# Reading a minibinder's interface with a DUF1499 protein

The surface that the binder covered on this DUF1499 domain-containing protein was built largely from loops and the strands beside them, with a mixture of oily and charged side chains. The binder, a 63-residue minibinder, met it with three helices.

Target sequence: MAGTNESSRALQRLAPCPSSPNCVSTLSTSDRHRIEPYRYRGSLDEARRRLKEVIVAQRGARIVKEDEIYLHVEFTSRIFRFVDDVEFLFDDETKTIHFRSASRTGYSDFGVNRNRMEEIRRLLNGKR

Starting binder sequence: QELTEEERLKILRKIFMRILIKRLKEKYGLVFTVKTPEQFAMLYKFAEFLDPELVEEILDEVQ

Structure prediction before any mutation:
């Protein structure tokens, strides 16, 4: 075998969470970091467009890199300028959006990264 | 003398934290002493969890 399957290679674009609790990932098996991915219906392009619409409406969000299956968003707080990095990876075969949301600094986020991802989930489900 | 944007933000952060600490004591009876940037970050994030409307109100006041 020459390498890994296509799905496994794509998922490697999301780094594992560090030991600190200020990270959530759909690929983590740890209860501290684990979170459910998003599911979508319809085309990849429609799902990506809807996600981007929800994200750009969020305070402090800036899309810093993207391609057909990947999206990297920085969320920056108002005067403290703390940055959380949110990366999304679309798997159109399973209609699944994998993601990782992590703070750049500090140890505890008091659940802010998890709460953000759950709020985005709620908004995606409500804007059908 | 003109302040750089970094110097201005440092001042705004100090004002924000002073007000936040006072309001958390008045409203919730919570007492905090913060000295380091990590402690500032933790208190800010805790306050957003506890009372996000208060945080937004103070942010609007210091802008």
């Amino acid at each position: 075998m020459a390498g890994t399957n296509e799905s496994s290679r794509a998922l490697q674009r999301l780094a594992p969470c560090p030991s600190s609790p200020n990270c959530v990932s759909t690929l983590s098996t740890s209860d501290r970091h684990r979170i459910e991915p998003y599911r979508y219906r319809g085309s990849l392009d429609e799902a990506r467009r809807r996600l981007k619409e929800v994200i750009v409406a969020q305070r402090g969000a800036r899309i810093v890199k993207e391609d057909e299956i990947y999206l990297h968003v920085e969320f920056t707080s108002r005067i403290f300028r703390f940055v959380d990095d949110v990366e999304f990876l679309f798997d159109d075969e399973t209609k699944t959006i994998h993601f990782r949301s992590a703070s750049r600094t500090g140890y505890s986020d008091f659940g802010v990264n998890r709460n953000r991802m759950e709020e985005i989930r709620r908004l995606l489900n409500g804007k059908r | 003398q003109e302040l750089t944007e970094e110097e201005r933000l440092k001042i705004l952060r100090k004002i924000f934290m002073r007000i936040l600490i006072k309001r958390l004591k008045e409203k919730y009876g919570l007492v905090f002493t913060v000295k380091t940037p990590e402690q500032f970050a933790m208190l800010y994030k805790f306050a957003e969890f506890l009372d996000p409307e208060l945080v937004e109100e103070i942010l609007d006041e210091v802008q």

Nothing here was measured at the bench; every structure and every outcome was a computed prediction. Each mutant carried a single swap made on the best design so far, and a swap was carried forward only if it ranked higher.

## Helix 2 beside the target's Phe82

The binder was altered by A41M, and its predicted grip on the target stayed about as it was. Ala41, on helix 2, had rested against the target's Phe82. Methionine kept that contact and reached on to the target's Thr105 and Gly106, while binder Phe40 also met Phe82. On helix 1, however, Arg13 and Phe16 let go of the target's Ile79. The gains and losses may have cancelled, and alanine stayed.

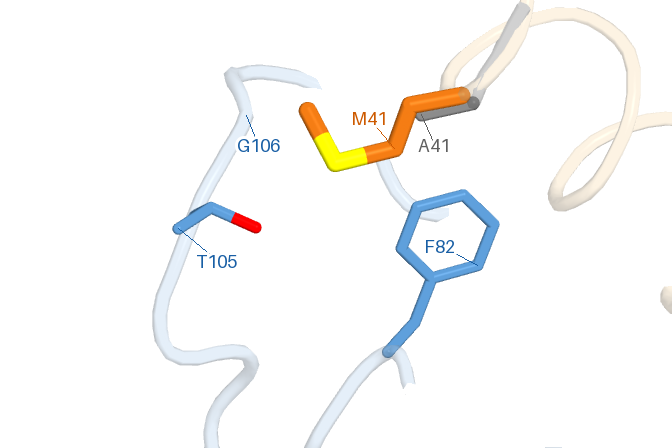
The A41M swap beside target Phe82, Thr105 and Gly106, with the old side chain in gray, the new one in orange and target residues in blue. Here and below, any dashes link polar atoms that lie close in one sampled model; the discussion ignores those that don't recur across predictions.

## Helix 3 and the target's arginines

When D60L was modeled, the complex was destabilized. The binder's Asp60 had formed a salt bridge, a pairing of opposite charges, with the target's Arg78. The mutant could not be placed reliably on the target, so its contacts were unknown, but leucine's lack of a negative charge was a plausible cause.

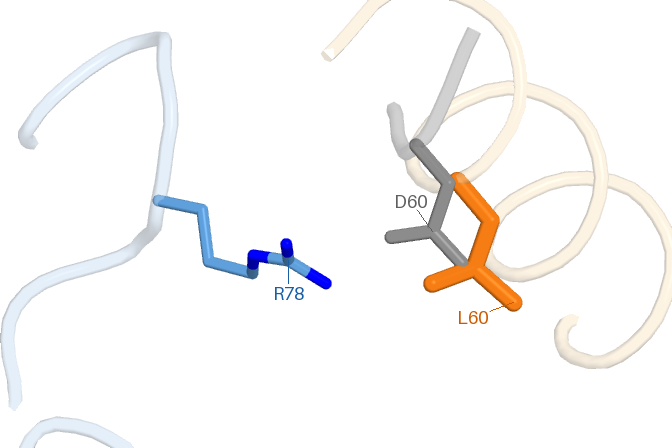
The D60L swap, shown with target Arg78.

For the binder carrying E56R, predicted association was disfavored relative to the best design so far. Binder Glu56 had paired with the target's Arg59 and Arg78. No trustworthy arrangement emerged for the mutant, though a positive side chain facing those arginines would presumably have turned attraction into repulsion.

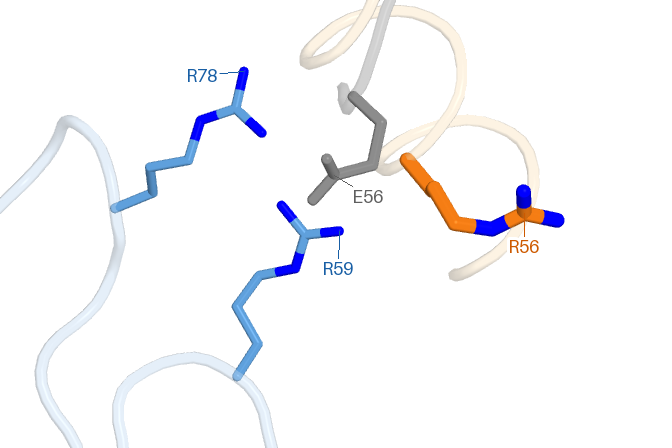
The E56R swap, shown with target Arg59 and Arg78.

Once D60E was made, the computed interaction was undermined. Glutamate retained the charge that Asp60 had offered the target's Arg78 and was only one carbon longer, yet the binder's placement became uncertain. Taken with the leucine mutant, this suggested that reach mattered here as well as charge.

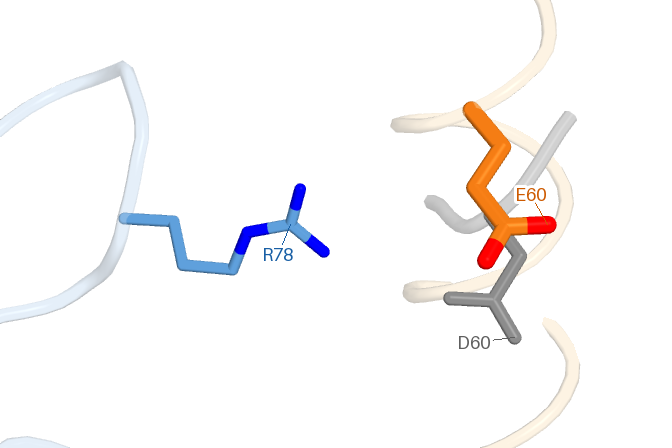
The D60E swap beside target Arg78.

The call for L59G was that predicted binding went down. The binder's Leu59 had lain against the target's Arg78 and Ile79. Glycine left no side chain to do that job and may also have made helix 3 floppier, although there was no dependable model of the complex in which to check either idea.

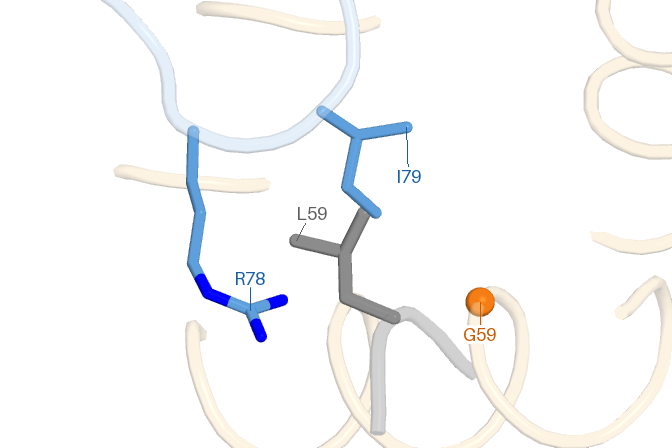
The L59G swap beside target Arg78 and Ile79.

## Helix 2 and the target's strands

From what the model said, K45R likely enhanced binding. The binder's Lys45 had leaned on the target's Asp109. Arginine instead settled against the target's Phe82 and Phe110, formed a salt bridge with its Asp84 and hydrogen-bonded to its Ser103. Binder Phe49 also came into contact with target Phe110 and Gly111.

The swap conserved charge, so the benefit probably came from arginine's broad, flat tip, which can lie against aromatic rings while donating hydrogen bonds. That apparently outweighed the nearby positive charge of the target's Arg116, and K45R was carried forward.

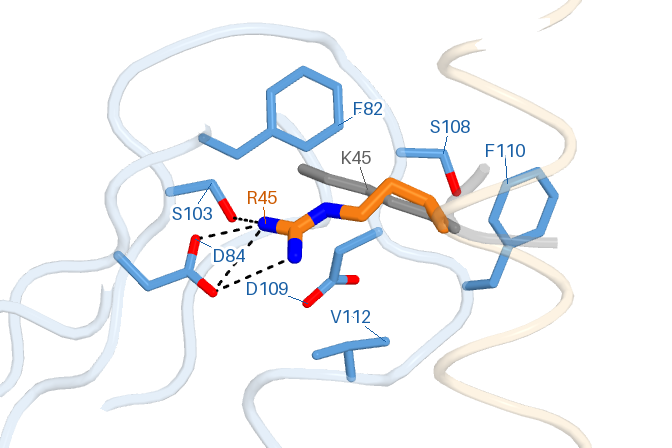
The K45R swap among target residues including Phe82, Asp84, Ser103, Asp109 and Phe110.

## The middle of helix 3

The binder was next altered by L59E, which tightened its predicted grip. Like leucine, the new Glu59 lay against the target's Arg78 and Ile79, but it added a salt bridge to the target's own Arg59. Its carbon stem seemed to supply the packing while its acidic tip suited the positive surroundings.

Other binder residues adjusted: Arg13 gained a hydrogen bond to the backbone of target Phe80, Glu56 gave up its salt bridges, and Gln63 traded a hydrogen bond with target Arg78 for simple contact. L59E joined K45R in the best design so far.

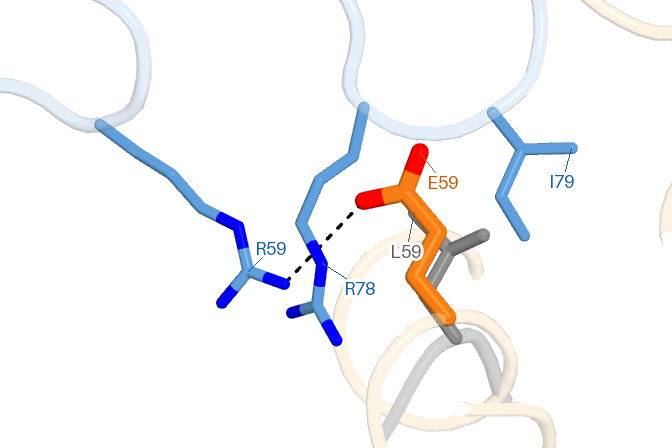
The L59E swap, shown with target Arg59, Arg78 and Ile79.

When E59I was modeled, the complex was strongly destabilized. Isoleucine still touched the target's Arg78 and Ile79, but neither it nor binder Asp60 bridged to the target's Arg59, and binder Arg13 lost its bond to the target's Phe80 backbone. The binder's Glu56 and Gln63 recovered their earlier polar contacts, evidently without making up the difference. Across glycine, leucine, isoleucine and glutamate, this position appeared to reward packing and negative charge together.

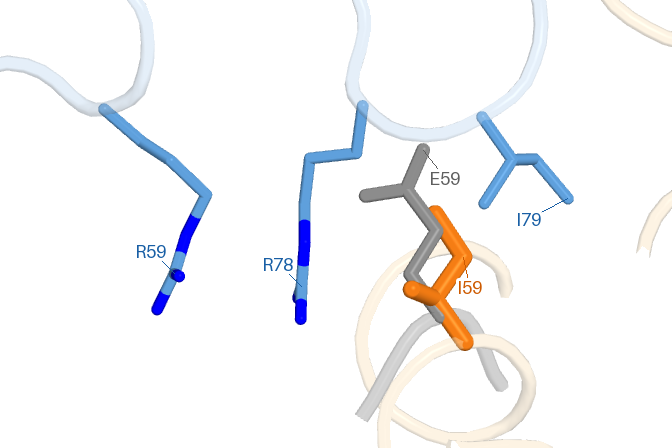
The E59I swap, shown with target Arg59, Arg78 and Ile79.

## Helix 1 and the target's Ile79–Phe80 loop

With R13I, predicted association was disfavored relative to the best design so far. The binder's Arg13 had lain along the target's Ile79 and Phe80 and hydrogen-bonded to the backbone of each. Isoleucine kept only a contact with Phe80. A short, oily side chain cannot donate hydrogen bonds, which probably accounted for part of the loss.

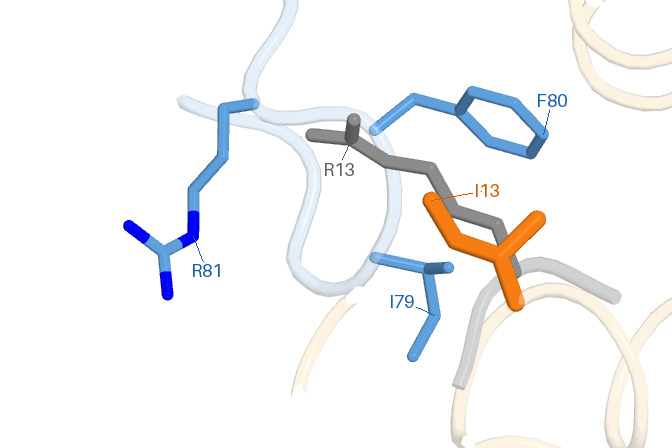
The R13I swap beside target Ile79, Phe80 and Arg81.

Once R13H was made, the modeled interaction was severely undermined. Histidine still touched the target's Ile79 and Phe80 and bonded to the Ile79 backbone, but the bond to Phe80 was gone. Binder Leu9 slipped off Ile79, while Glu56 regained its salt bridge to target Arg59. Histidine may have lacked arginine's reach, but the contacts did not explain why it cost more than isoleucine.

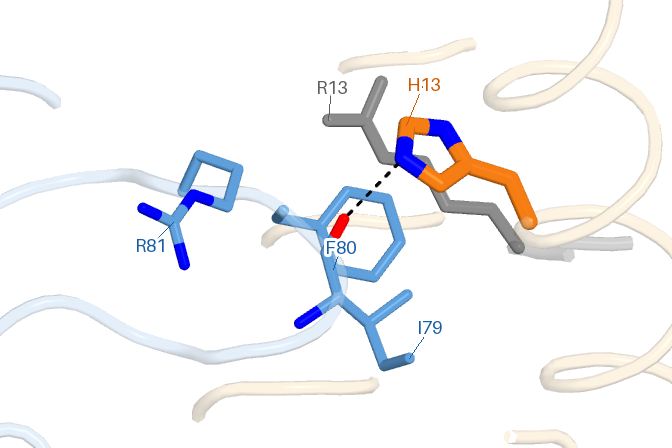
The R13H swap beside target Ile79, Phe80 and Arg81.

## Helix 2 and the target's aromatic rings

For A41G, the call was that predicted binding went up. The binder's Ala41 had sat against the target's Phe82, whereas glycine only grazed that ring and Phe80. Farther along the helix, binder Glu48 gained contact with target Val112. Helix 2 may have settled a little differently, but simple crowding was a poor explanation, since the larger methionine had been tolerated earlier. The cause remained unclear, and A41G was carried forward with K45R and L59E.

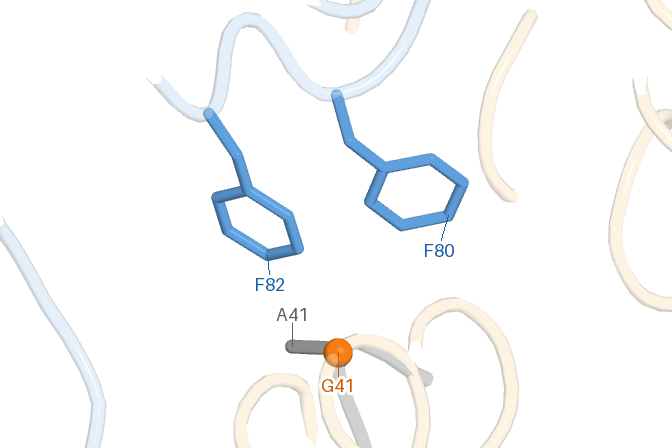
The A41G swap, shown with target Phe80 and Phe82.

According to the model, F49G likely had little effect on binding. The binder's Phe49 had covered the target's Phe110, Gly111 and Asn115, while glycine merely brushed Phe110, Val112 and Asn115. Binder Arg45 also no longer sat close to target Arg116. Either that relief offset the lost packing or the ring had contributed little, a reminder that a visible contact need not be an important one. Phe49 was retained.

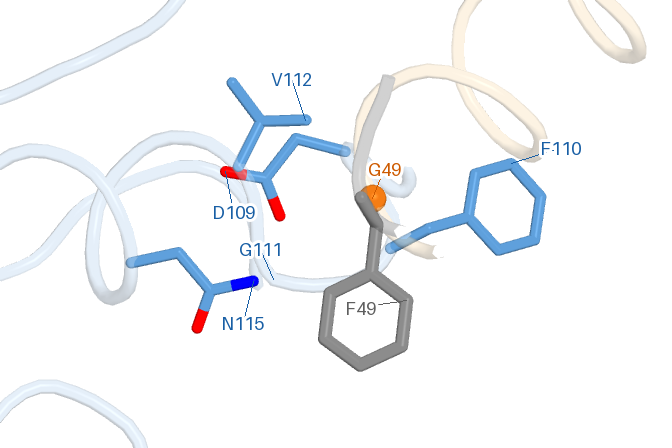
The F49G swap near target Asp109, Phe110, Gly111, Val112 and Asn115.

## Around the target's Arg78, Phe80 and Arg59

Altering the binder by Q63E left its predicted grip much as it was. Gln63, at the binder's C-terminus, had touched the target's Arg78, and glutamate turned that contact into a salt bridge. A chain end tends to be mobile, and Arg78 already had a partner in binder Asp60, so the added pairing may have been worth little. The swap was not kept.

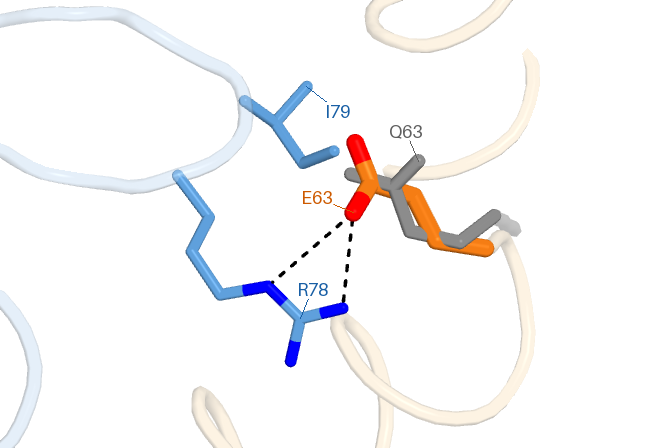
The Q63E swap beside target Arg78 and Ile79.

When F40D was modeled, the stability of the complex was essentially unaffected. The binder's Phe40 had touched the target's Phe80, and aspartate did so too. That a small acid could stand in for an aromatic ring suggested this contact bore little of the load. Phenylalanine stayed.

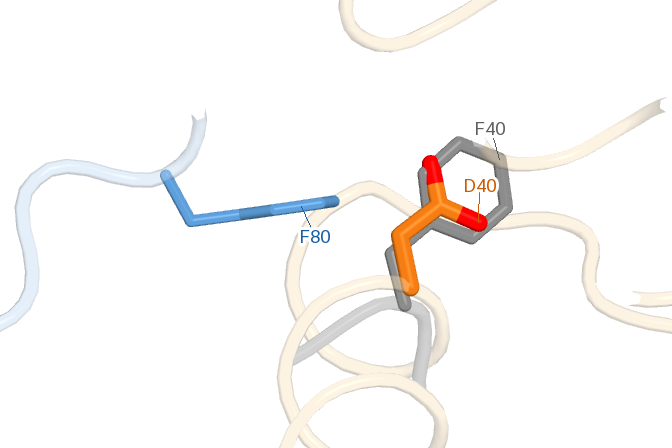
The F40D swap, shown with target Phe80.

For the binder carrying E56I, predicted association was on par with the best design so far. Isoleucine lay against the target's Arg59 as Glu56 had, and binder Arg45 was no longer close to target Arg116. Glu56 had lost its salt bridges when Glu59 arrived, which may be why its charge was now dispensable. A neutral residue would also escape the repulsion suspected for E56R. Glu56 was retained.

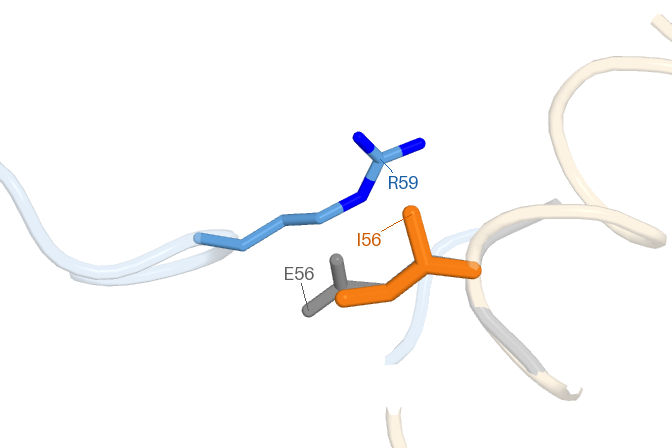
The E56I swap, shown with target Arg59.

## Helices 1 and 3 at the target's Ile79

Once R13P was made, the computed interaction was greatly weakened. Proline touched the target's Ile79 and Phe80 but made none of arginine's hydrogen bonds to their backbone. Binder Phe16 gained contact with Ile79, but Leu9 lost the target's Ile79 and Arg81, and Glu48 lost its Val112 contact on the target. Proline tends to bend helices, so distortion of helix 1 may have compounded the missing bonds.

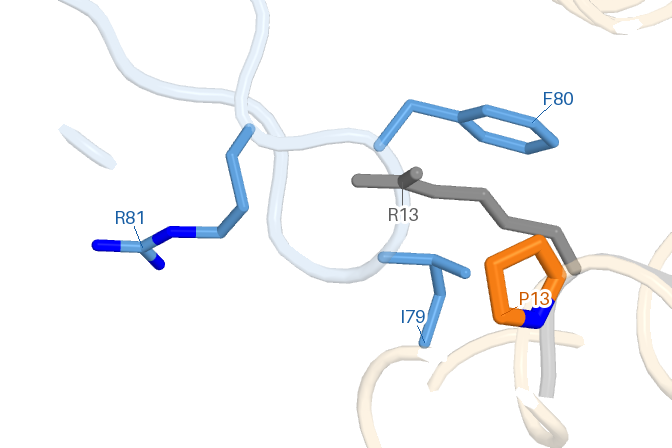
The R13P swap beside target Ile79, Phe80 and Arg81.

The call for V62F was that predicted binding fell. Like the binder's Val62, phenylalanine touched the target's Ile79. Backbone hydrogen bonds to target Arg78 appeared at binder positions 62 and 59, and binder Phe16 reached Ile79. In exchange, Glu59 came away from Ile79 and Gln63 from Arg78. The bulky ring may have displaced the end of helix 3, though these mixed changes did not settle the cause. Valine stayed.

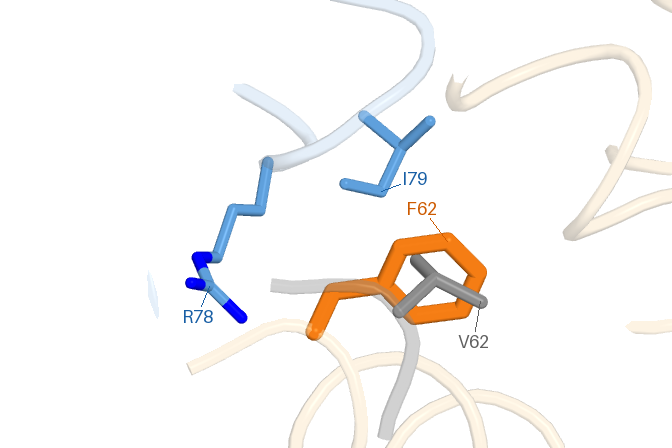
The V62F swap beside target Arg78 and Ile79.

## The interface as a whole

The best design overall combined A41G, K45R and L59E. It ranked far above the start in predicted binding, and its interface was modeled with confidence.

Final binder sequence: QELTEEERLKILRKIFMRILIKRLKEKYGLVFTVKTPEQFGMLYRFAEFLDPELVEEIEDEVQ

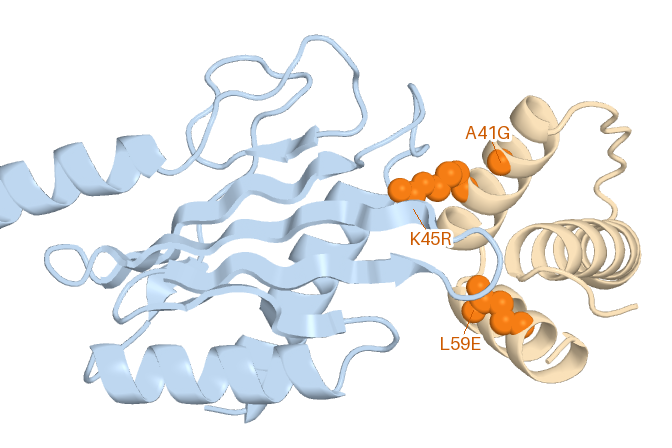
The whole final complex, with the target in pale blue, the binder in pale orange and the swaps A41G, K45R and L59E marked by orange spheres.

The predictions favored a binder that surrounded the target's Ile79, Phe80, Phe82 and Phe110 with oily and aromatic side chains, here including Leu9, Leu12, Phe16, Met17, Tyr44 and Phe46, none of which was varied. Among the binder positions tested, they favored arginine at 13 to bond to the target's loop backbone, and arginine at 45 to lie against its rings while reaching its Asp84 and Ser103. Facing the target's Arg59 and Arg78, they favored glutamate at binder position 59 and the shorter aspartate at 60. Glycine was preferred at 41, for uncertain reasons.

Binder positions 40, 49 and 63 tolerated the swaps tried, as did 56 with isoleucine once Glu59 was present. The predictions argued against replacing Arg13 or Asp60, putting a positive charge at 56, using glycine or a purely oily side chain at 59, and placing a large ring at 62.